Residue replacements in a nanobody designed against acylphosphatase

The target is a bacterial acylphosphatase: MSGARRVRVRGTVQGVFYRQWTADRARALGVSGWVRNDPDGSVEALLEGESSALDVMISEMRRGPDGARVDRLDSEDAAAERTTGFEVRH

The starting nanobody, numbered sequentially along its chain, is: QVQLVESGGGLVQAGGSLRLSCAASGFSSSPHIMAWFRRAPGKEREFVAAIMLEDNETFYTDSVKGRFTISRDHAKNTVSLQMNSLRPEDTAVYYCATFTYSSKYAYWGQGTRVTVSA

This is the structural model for those sequences.
Amino acid sequence: MSGARRVRVRGTVQGVFYRQWTADRARALGVSGWVRNDPDGSVEALLEGESSALDVMISEMRRGPDGARVDRLDSEDAAAERTTGFEVRH
Amino acid sequence: QVQLVESGGGLVQAGGSLRLSCAASGFSSSPHIMAWFRRAPGKEREFVAAIMLEDNETFYTDSVKGRFTISRDHAKNTVSLQMNSLRPEDTAVYYCATFTYSSKYAYWGQGTRVTVSA
Repeated sequence: MSGARRVRVRGTVQGVFYRQWTADRARALGVSGWVRNDPDGSVEALLEGESSALDVMISEMRRGPDGARVDRLDSEDAAAERTTGFEVRH
Repeated sequence: QVQLVESGGGLVQAGGSLRLSCAASGFSSSPHIMAWFRRAPGKEREFVAAIMLEDNETFYTDSVKGRFTISRDHAKNTVSLQMNSLRPEDTAVYYCATFTYSSKYAYWGQGTRVTVSA
């Protein structure tokens, strides 16, 4: 079952390769959407795909790349944006 | 050089079982997830199952829950997919994939064919 999740990640997550790492993982898992840095220091993402692939993706994002420290990840169901591919927004 | 070698595919009647294995070697950094994907003829590759190697947490696509079990063979550094109650719609080439903590890439095996006859 395909769906969408909105995710917000807090911690040491900007300036540590987090967005590009997120995009690479999403593409490998067949998850579409986007990721961006927000002015408050958090990272925000929309993830679209098969529900269990989204679960894996979110588990990956809780760990993050080696240079990041994820203190908190909030996830909620979201309206589909019908994205294709995965975009790093600036 | 990273290598993933799948084995265990074959022809089986509906209702039967197969066990797939994936041996991983050649990593310069530790893998942290092993996953199975499948591609049926004329269709896109789809997620089947994954295991997080740090804590053995597992994930399954809905269509295989209760029938497939992913597990780690600690002694051989392999990951297996036990497939029970097979159905014709499970017919596909099954691919092992892995991710490391620092990798930009997923690493893929060459695939093993599973054919489930009615």

All structures and binding changes are computed predictions for each variant, not measurements.

The first design is H32Q+M52Q+K104Y. In the starting nanobody, which serves as parent, H32 in CDR1 hydrogen-bonds to target R25 and E60, M52 in CDR2 rests against target V56, and K104 in CDR3 grazes target D24. The variant has far lower predicted affinity than the parent. It takes up no reliable bound position, so the effects of the three changes cannot be separated.

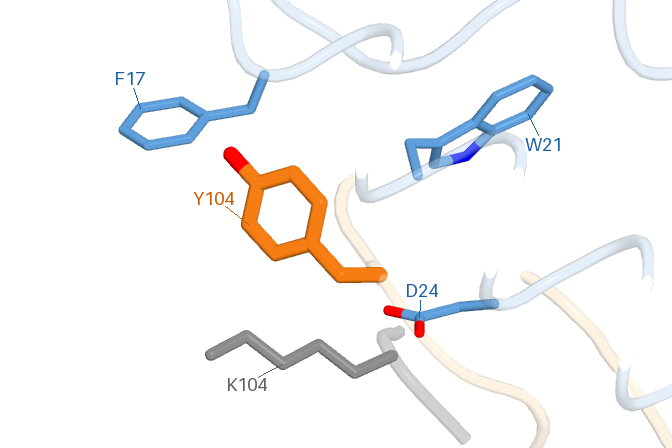
K104Y beside target F17, W21 and D24, with the old side chain gray, the new one orange and target residues blue. These views use one predicted model apiece and draw its polar contacts as dashes; some don't hold up in repeat predictions, and the text doesn't count them.

In I33R+F99M+Y101E, CDR3 residue F99 normally lies against target helix residues R25, A28 and L29. I33 brushes target V56 and E60, and Y101 brushes target W21, R25 and D66. Engineered into the parent, these replacements are predicted to loosen binding greatly. The complex becomes uncertain, and either new charge or the loss of aromatic rings could contribute.

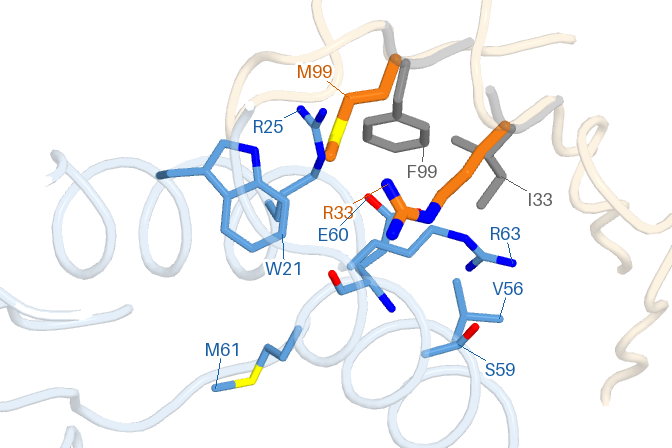
F99M and I33R, overlaid on the parent's pose, with target R25, V56 and E60.

H32G+L53W+F99M removes the histidine that bonds to target R25 and E60 and the ring that covers target R25, A28 and L29. It also enlarges L53, which has no consistent target contact. If these changes are introduced, the predicted result is severe impairment. No dependable binding geometry remains to show which one matters.

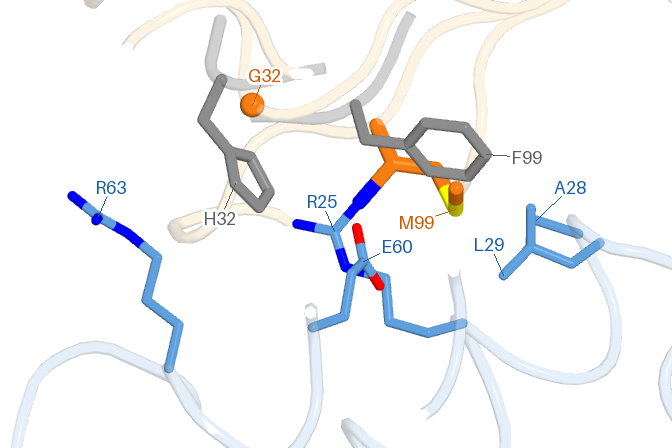
F99M and H32G with target R25, A28, L29, E60 and R63.

S102T+S103M+K104T alters three consecutive CDR3 residues. S103 hydrogen-bonds through its backbone to target R25, while S102 and K104 lightly touch target D66 and D24, respectively. Predicted affinity is lower than the parent's. The nanobody is not placed with confidence; because this segment's main contact uses the backbone, altered loop shape is one possible cause.

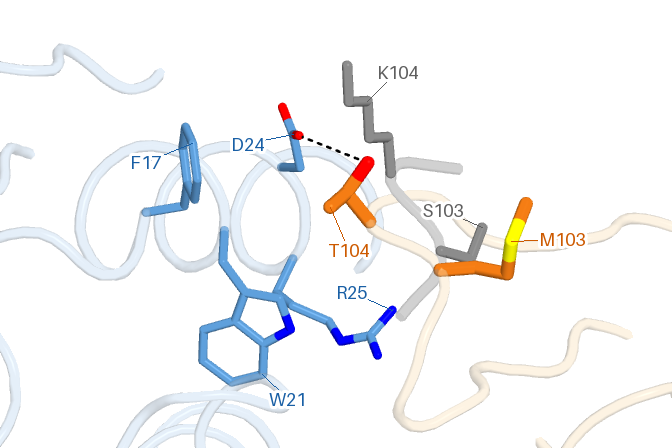
K104T and S103M with target F17, W21, D24 and R25.

F59D+F99M+S102A replaces the CDR2 ring lying against target D55 and V56, the CDR3 ring at target R25, A28 and L29, and the serine near target D66. Built into the parent, the set greatly weakens modelled binding. No clear complex emerges. An aspartate beside target D55 plausibly brings repulsion while giving up nonpolar contact, although it is not tested alone.

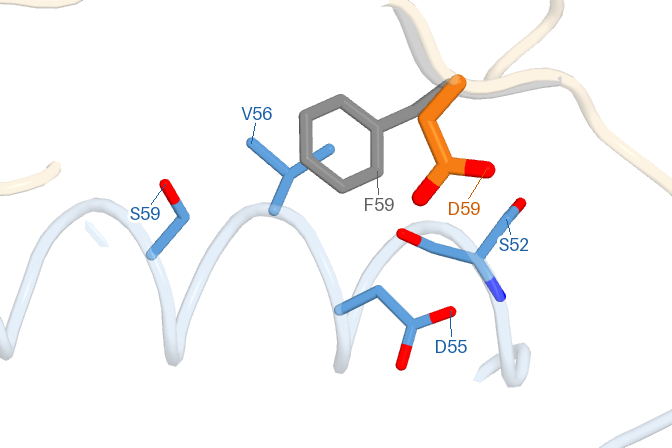
F59D, overlaid on the parent's pose, with target S52, D55, V56 and S59.

F59M+F99W changes the same two phenylalanines, each resting on a target helix, to other hydrophobic residues. With this pair, the expected outcome is a large impairment. The bound arrangement is again unresolved. Hydrophobicity alone appears insufficient at one or both sites, where size and shape may also count.

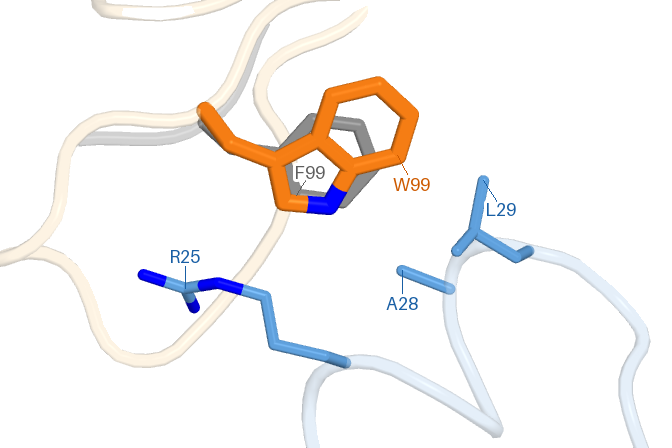
F99W with target R25, A28 and L29.

F99M+T100L+K104S lies wholly in CDR3. F99 covers target R25, A28 and L29, the T100 backbone bonds to target R25, and K104 just reaches target D24. This variant has far higher predicted affinity and becomes the parent. M99 still contacts target R25 and L29, L100 keeps the backbone bond, and S104 now sits against target W21 and D24 and hydrogen-bonds to D24. A short hydroxyl side chain may fit closer to this helix than lysine does, though no single replacement can be credited. F99M, shared with three rejected designs, is evidently tolerated in this setting.

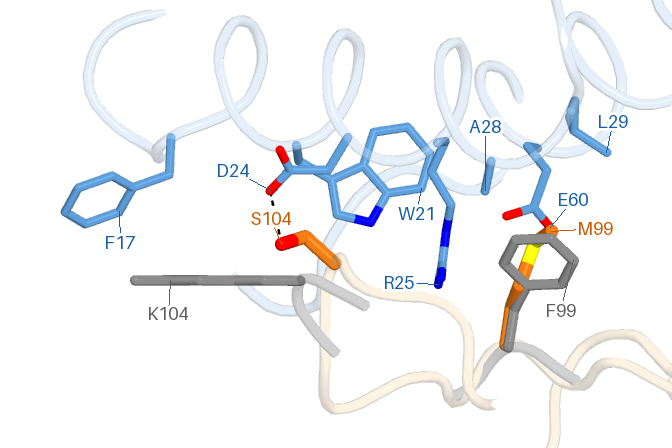
F99M and K104S with target W21, D24, R25, A28 and L29.

I33V+S104T shortens the isoleucine near target V56 and E60 and adds a methyl group to the serine bonded to target D24. Engineered into the new parent, the pair is predicted to loosen binding sharply. Despite the conservative chemistry, no reliable complex is obtained. Threonine may crowd target W21 and D24, but an effect of I33V cannot be excluded.

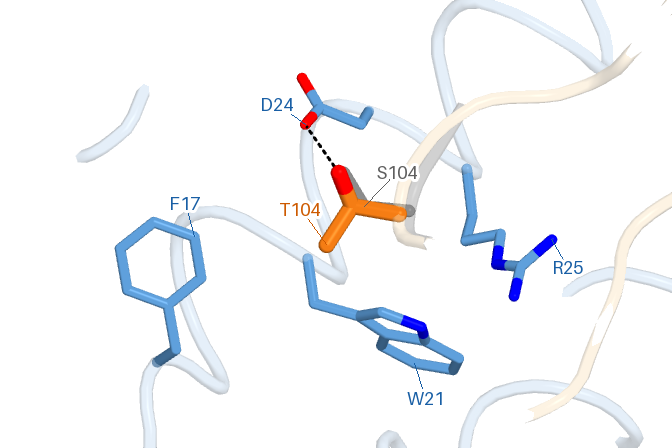
S104T with target F17, W21, D24 and R25.

H32Y+S103D+Y105R changes H32, which now contacts target E60 and R63 and hydrogen-bonds to E60. S103 makes its backbone bond to target R25, and Y105 skims target D24 and R25. If all three are replaced, the computed verdict is a major impairment. The binding mode is too uncertain for contacts to explain the loss.

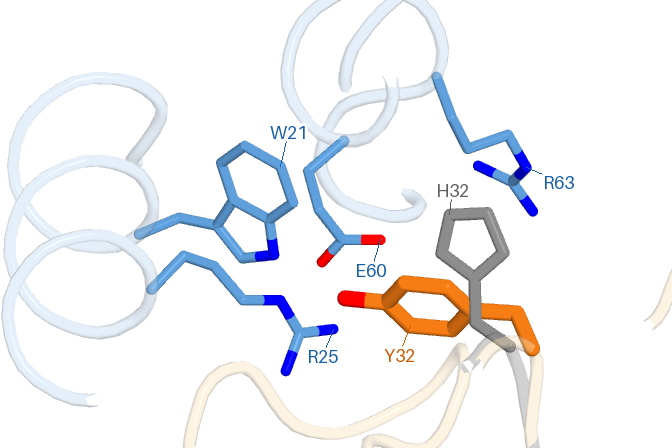
H32Y, overlaid on the parent's pose, with target W21, R25, E60 and R63.

I33T+S103R puts a hydroxyl where isoleucine grazes target V56 and E60, and an arginine where the backbone bonds to target R25. Predicted affinity falls far below the parent's. The nanobody has no well-defined position on the target, leaving the cause open.

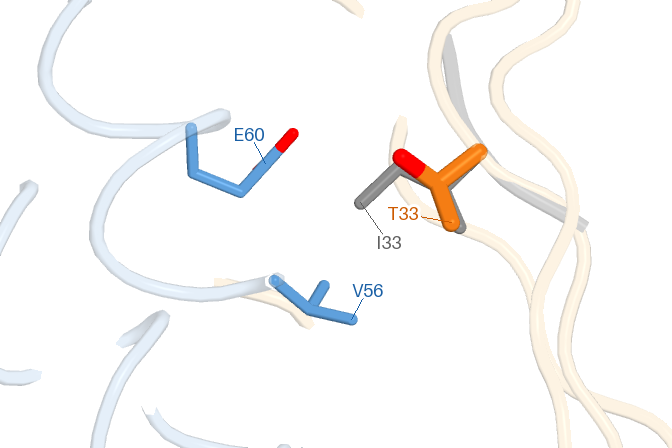
I33T, overlaid on the parent's pose, with target V56 and E60.

H32G+I33T+S103R repeats that pair and also removes the histidine contacting target E60 and R63. Together these replacements tighten predicted binding, and all three are carried forward. G32 has no lasting contact, T33 takes over the hydrogen bond to target E60, and R103 retains the backbone bond to target R25. Binder Y101 gains contact with target W21 and E60, and framework F37 with target A28. Only H32G separates this design from the previous one, so glycine makes the difference in this context. It may give T33 the room or backbone freedom to reach the carboxylate; the earlier H32G design had no threonine there.

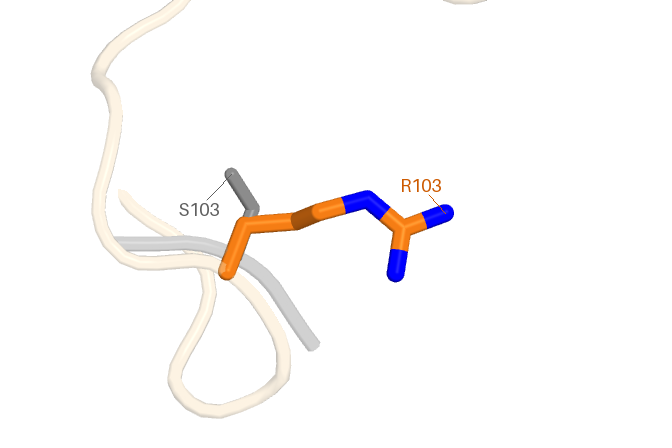
S103R, with no target residue close enough to be drawn.

L100I+S102A+S104T changes the leucine whose backbone bonds to target R25, the serine near target D66 and the serine bonded to target D24. If these are introduced, binding is expected to suffer greatly. I100 and T104 keep only faint contact, and A102 has no steady partner. The backbone bonds from binder Y101 to target D66 and from binder R103 to target R25 also disappear. Branching next to the backbone at 100 and 104 may distort the loop, consistent with the earlier S104T design.

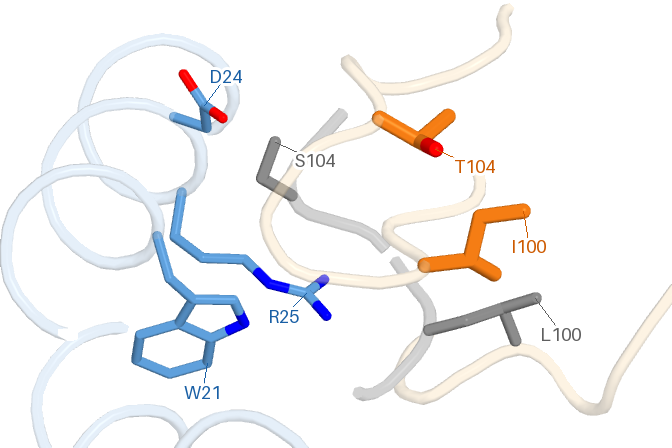
S104T and L100I with target W21, D24 and R25.

F59H+M99D+L100Y alters the residues lying on target D55 and V56 (F59), lying on target R25 and L29 (M99), and bonding through the backbone to R25 (L100). The variant's computed affinity is far lower than the parent's. No trustworthy complex results. Aspartate might seem a partner for target R25, but burying a charge beside target L29 is probably costly, and histidine makes position 59 more polar too.

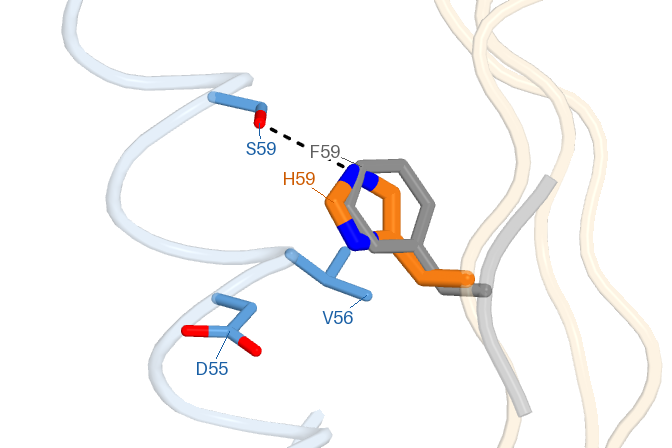
F59H with target D55, V56 and S59.

E54D+S102K+R103P shortens the CDR2 glutamate that forms a salt bridge with target R63, lengthens the serine near target D66, and places proline where the backbone bonds to target R25. In the parent, these replacements greatly loosen modelled binding. D54 keeps the salt bridge, binder D55 adds another to R63, and K102 lies against D66. However, the backbone bonds to target R25 from position 103 and to target D66 from Y101 are lost. Proline restricts backbone geometry and may reshape CDR3 at a cost that the added contacts do not repay.

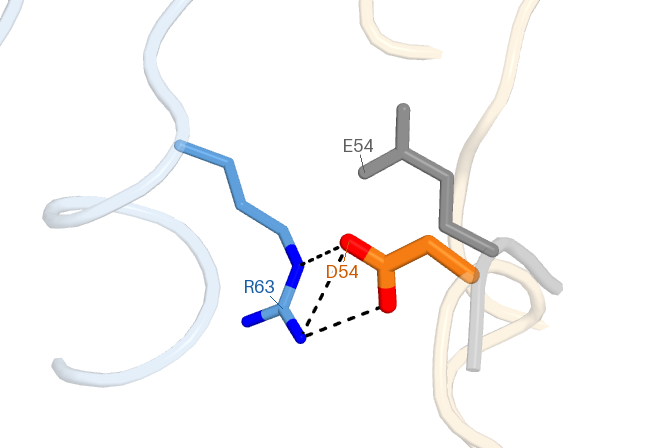
E54D with target R63.

T33Y+M99Q+Y101Q replaces the threonine bonded to target E60 and the methionine on target R25 and L29. Y101 lies against target W21, E60 and R63 and pairs backbone to backbone with target D66. With these changes, the predicted verdict is severe impairment. The nanobody shifts: Y33 meets target L29, V56 and E60 without the hydrogen bond, Q99 bonds to the backbone of target D24, and Q101 makes only glancing contacts. Added bulk at 33 and lost nonpolar surface in CDR3 may together displace it.

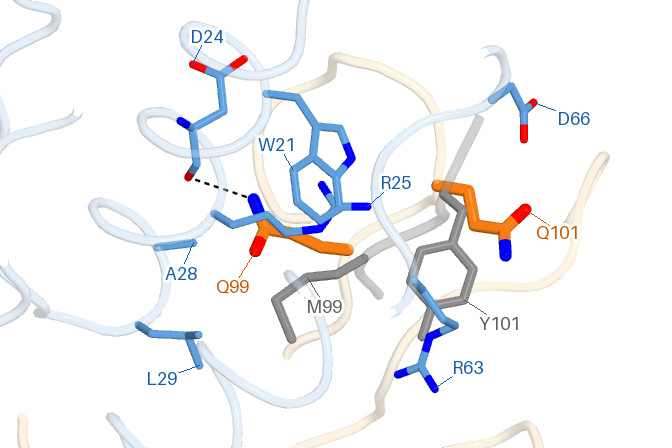
Y101Q and M99Q with target W21, D24, R25, L29, R63 and D66.

P31L+S102G+R103F changes two peripheral residues, P31 near target R63 and S102 near target D66, along with the arginine whose backbone bonds to target R25. Predicted affinity is far lower than the parent's. F103 keeps that bond and new hydrogen bonds appear elsewhere, but binder Y101 leaves target W21 and E60, and binder F37 leaves target A28. These mixed changes do not clearly explain so large a loss. Removing proline and adding glycine may make the loops too flexible.

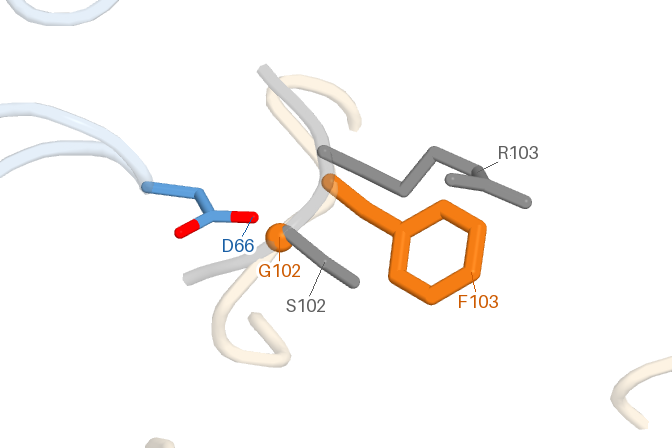
R103F and S102G with target D66.

M52T+M99F shortens M52, now resting on target S59, and restores phenylalanine where methionine contacts target R25 and L29. Engineered into the parent, the pair is predicted to tighten binding, and this design becomes the parent. F99 again spans target R25, A28 and L29, while T52 only grazes target S59 and binder F59 gains contact with it. Binder F37 loses target A28, and Y101 loses target W21 and E60, so those contacts appear dispensable here. The ring may cover the helix better than methionine, though its effect is not separated from that of M52T.

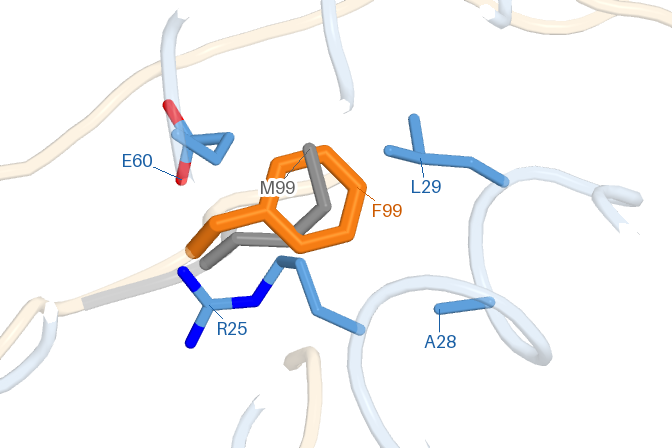
M99F with target R25, A28, L29 and E60.

F99E+L100W puts an acid in place of the ring on target R25, A28 and L29, and enlarges the leucine whose backbone bonds to R25. If both are introduced, a large impairment is predicted. No reliable bound structure is found. As with M99D, charge on this largely nonpolar patch is a likely cause, but both designs also carry a bulky aromatic residue at 100.

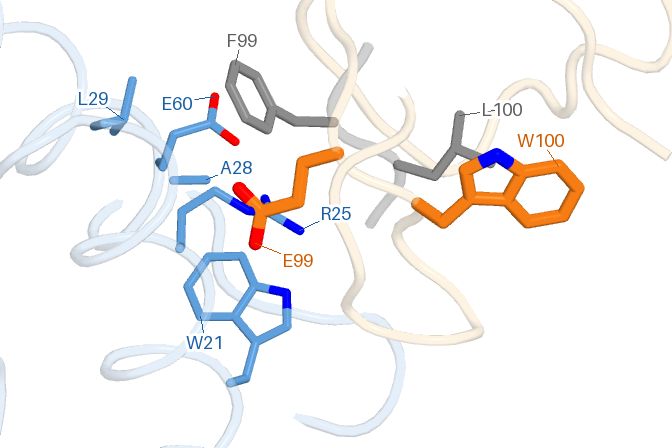
F99E and L100W, overlaid on the parent's pose, with target W21, R25, A28 and L29.

S102R+S104R replaces the serine near target D66 and the serine that contacts target W21 and hydrogen-bonds to target D24. The variant has far lower predicted affinity than the parent. R102 bonds to the backbone of target P65 and R104 forms a salt bridge with target D24, but binder Y101 loses its backbone bond to target D66, and binder F59 leaves target S59. The long side chains may make their new contacts at the expense of the loop's overall fit.

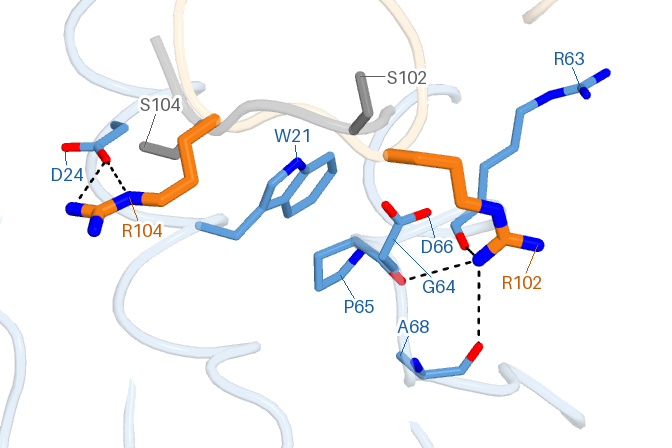
S104R and S102R with target W21, D24, P65 and D66.

The best design overall is H32G+I33T+M52T+T100L+S103R+K104S, with a confidently modelled interface and far better predicted binding than the starting nanobody. Its sequence is: QVQLVESGGGLVQAGGSLRLSCAASGFSSSPGTMAWFRRAPGKEREFVAAITLEDNETFYTDSVKGRFTISRDHAKNTVSLQMNSLRPEDTAVYYCATFLYSRSYAYWGQGTRVTVSA

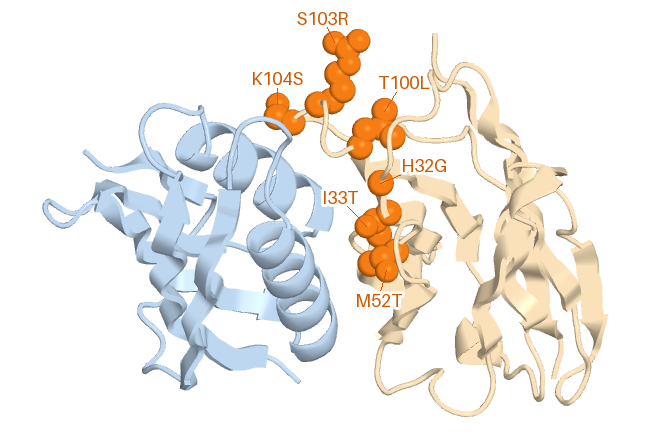
The final complex, with the target pale blue, the binder pale orange and side chains that differ from the start as orange spheres.

The predictions favor a binder that covers the target's helices with aromatic rings: F99 on target R25, A28 and L29, and F59 on target D55, V56 and S59. Methionine can serve at 99 in some settings. Framework F37 and F47, never varied, extend this surface over target L29, S52, A53 and V56. Around it, the favored polar contacts are a small hydroxyl side chain at 33 for target E60, paired with glycine at 32, an acid at 54 for target R63, and serine at 104 for target W21 and D24. CDR3 appears to depend heavily on its shape, since the backbones of L100 and R103 bond to target R25, that of R103 also to target W21, and that of Y101 to target D66.

The predictions disfavor combinations that put acidic or polar residues at 59 or 99, large aromatic residues at 33 or 100, proline at 103, or side chains larger than serine at 104. Every design changes several residues, so these preferences depend on context. Extra salt bridges bring no predicted net gain when CDR3 loses its backbone hydrogen bond to target D66.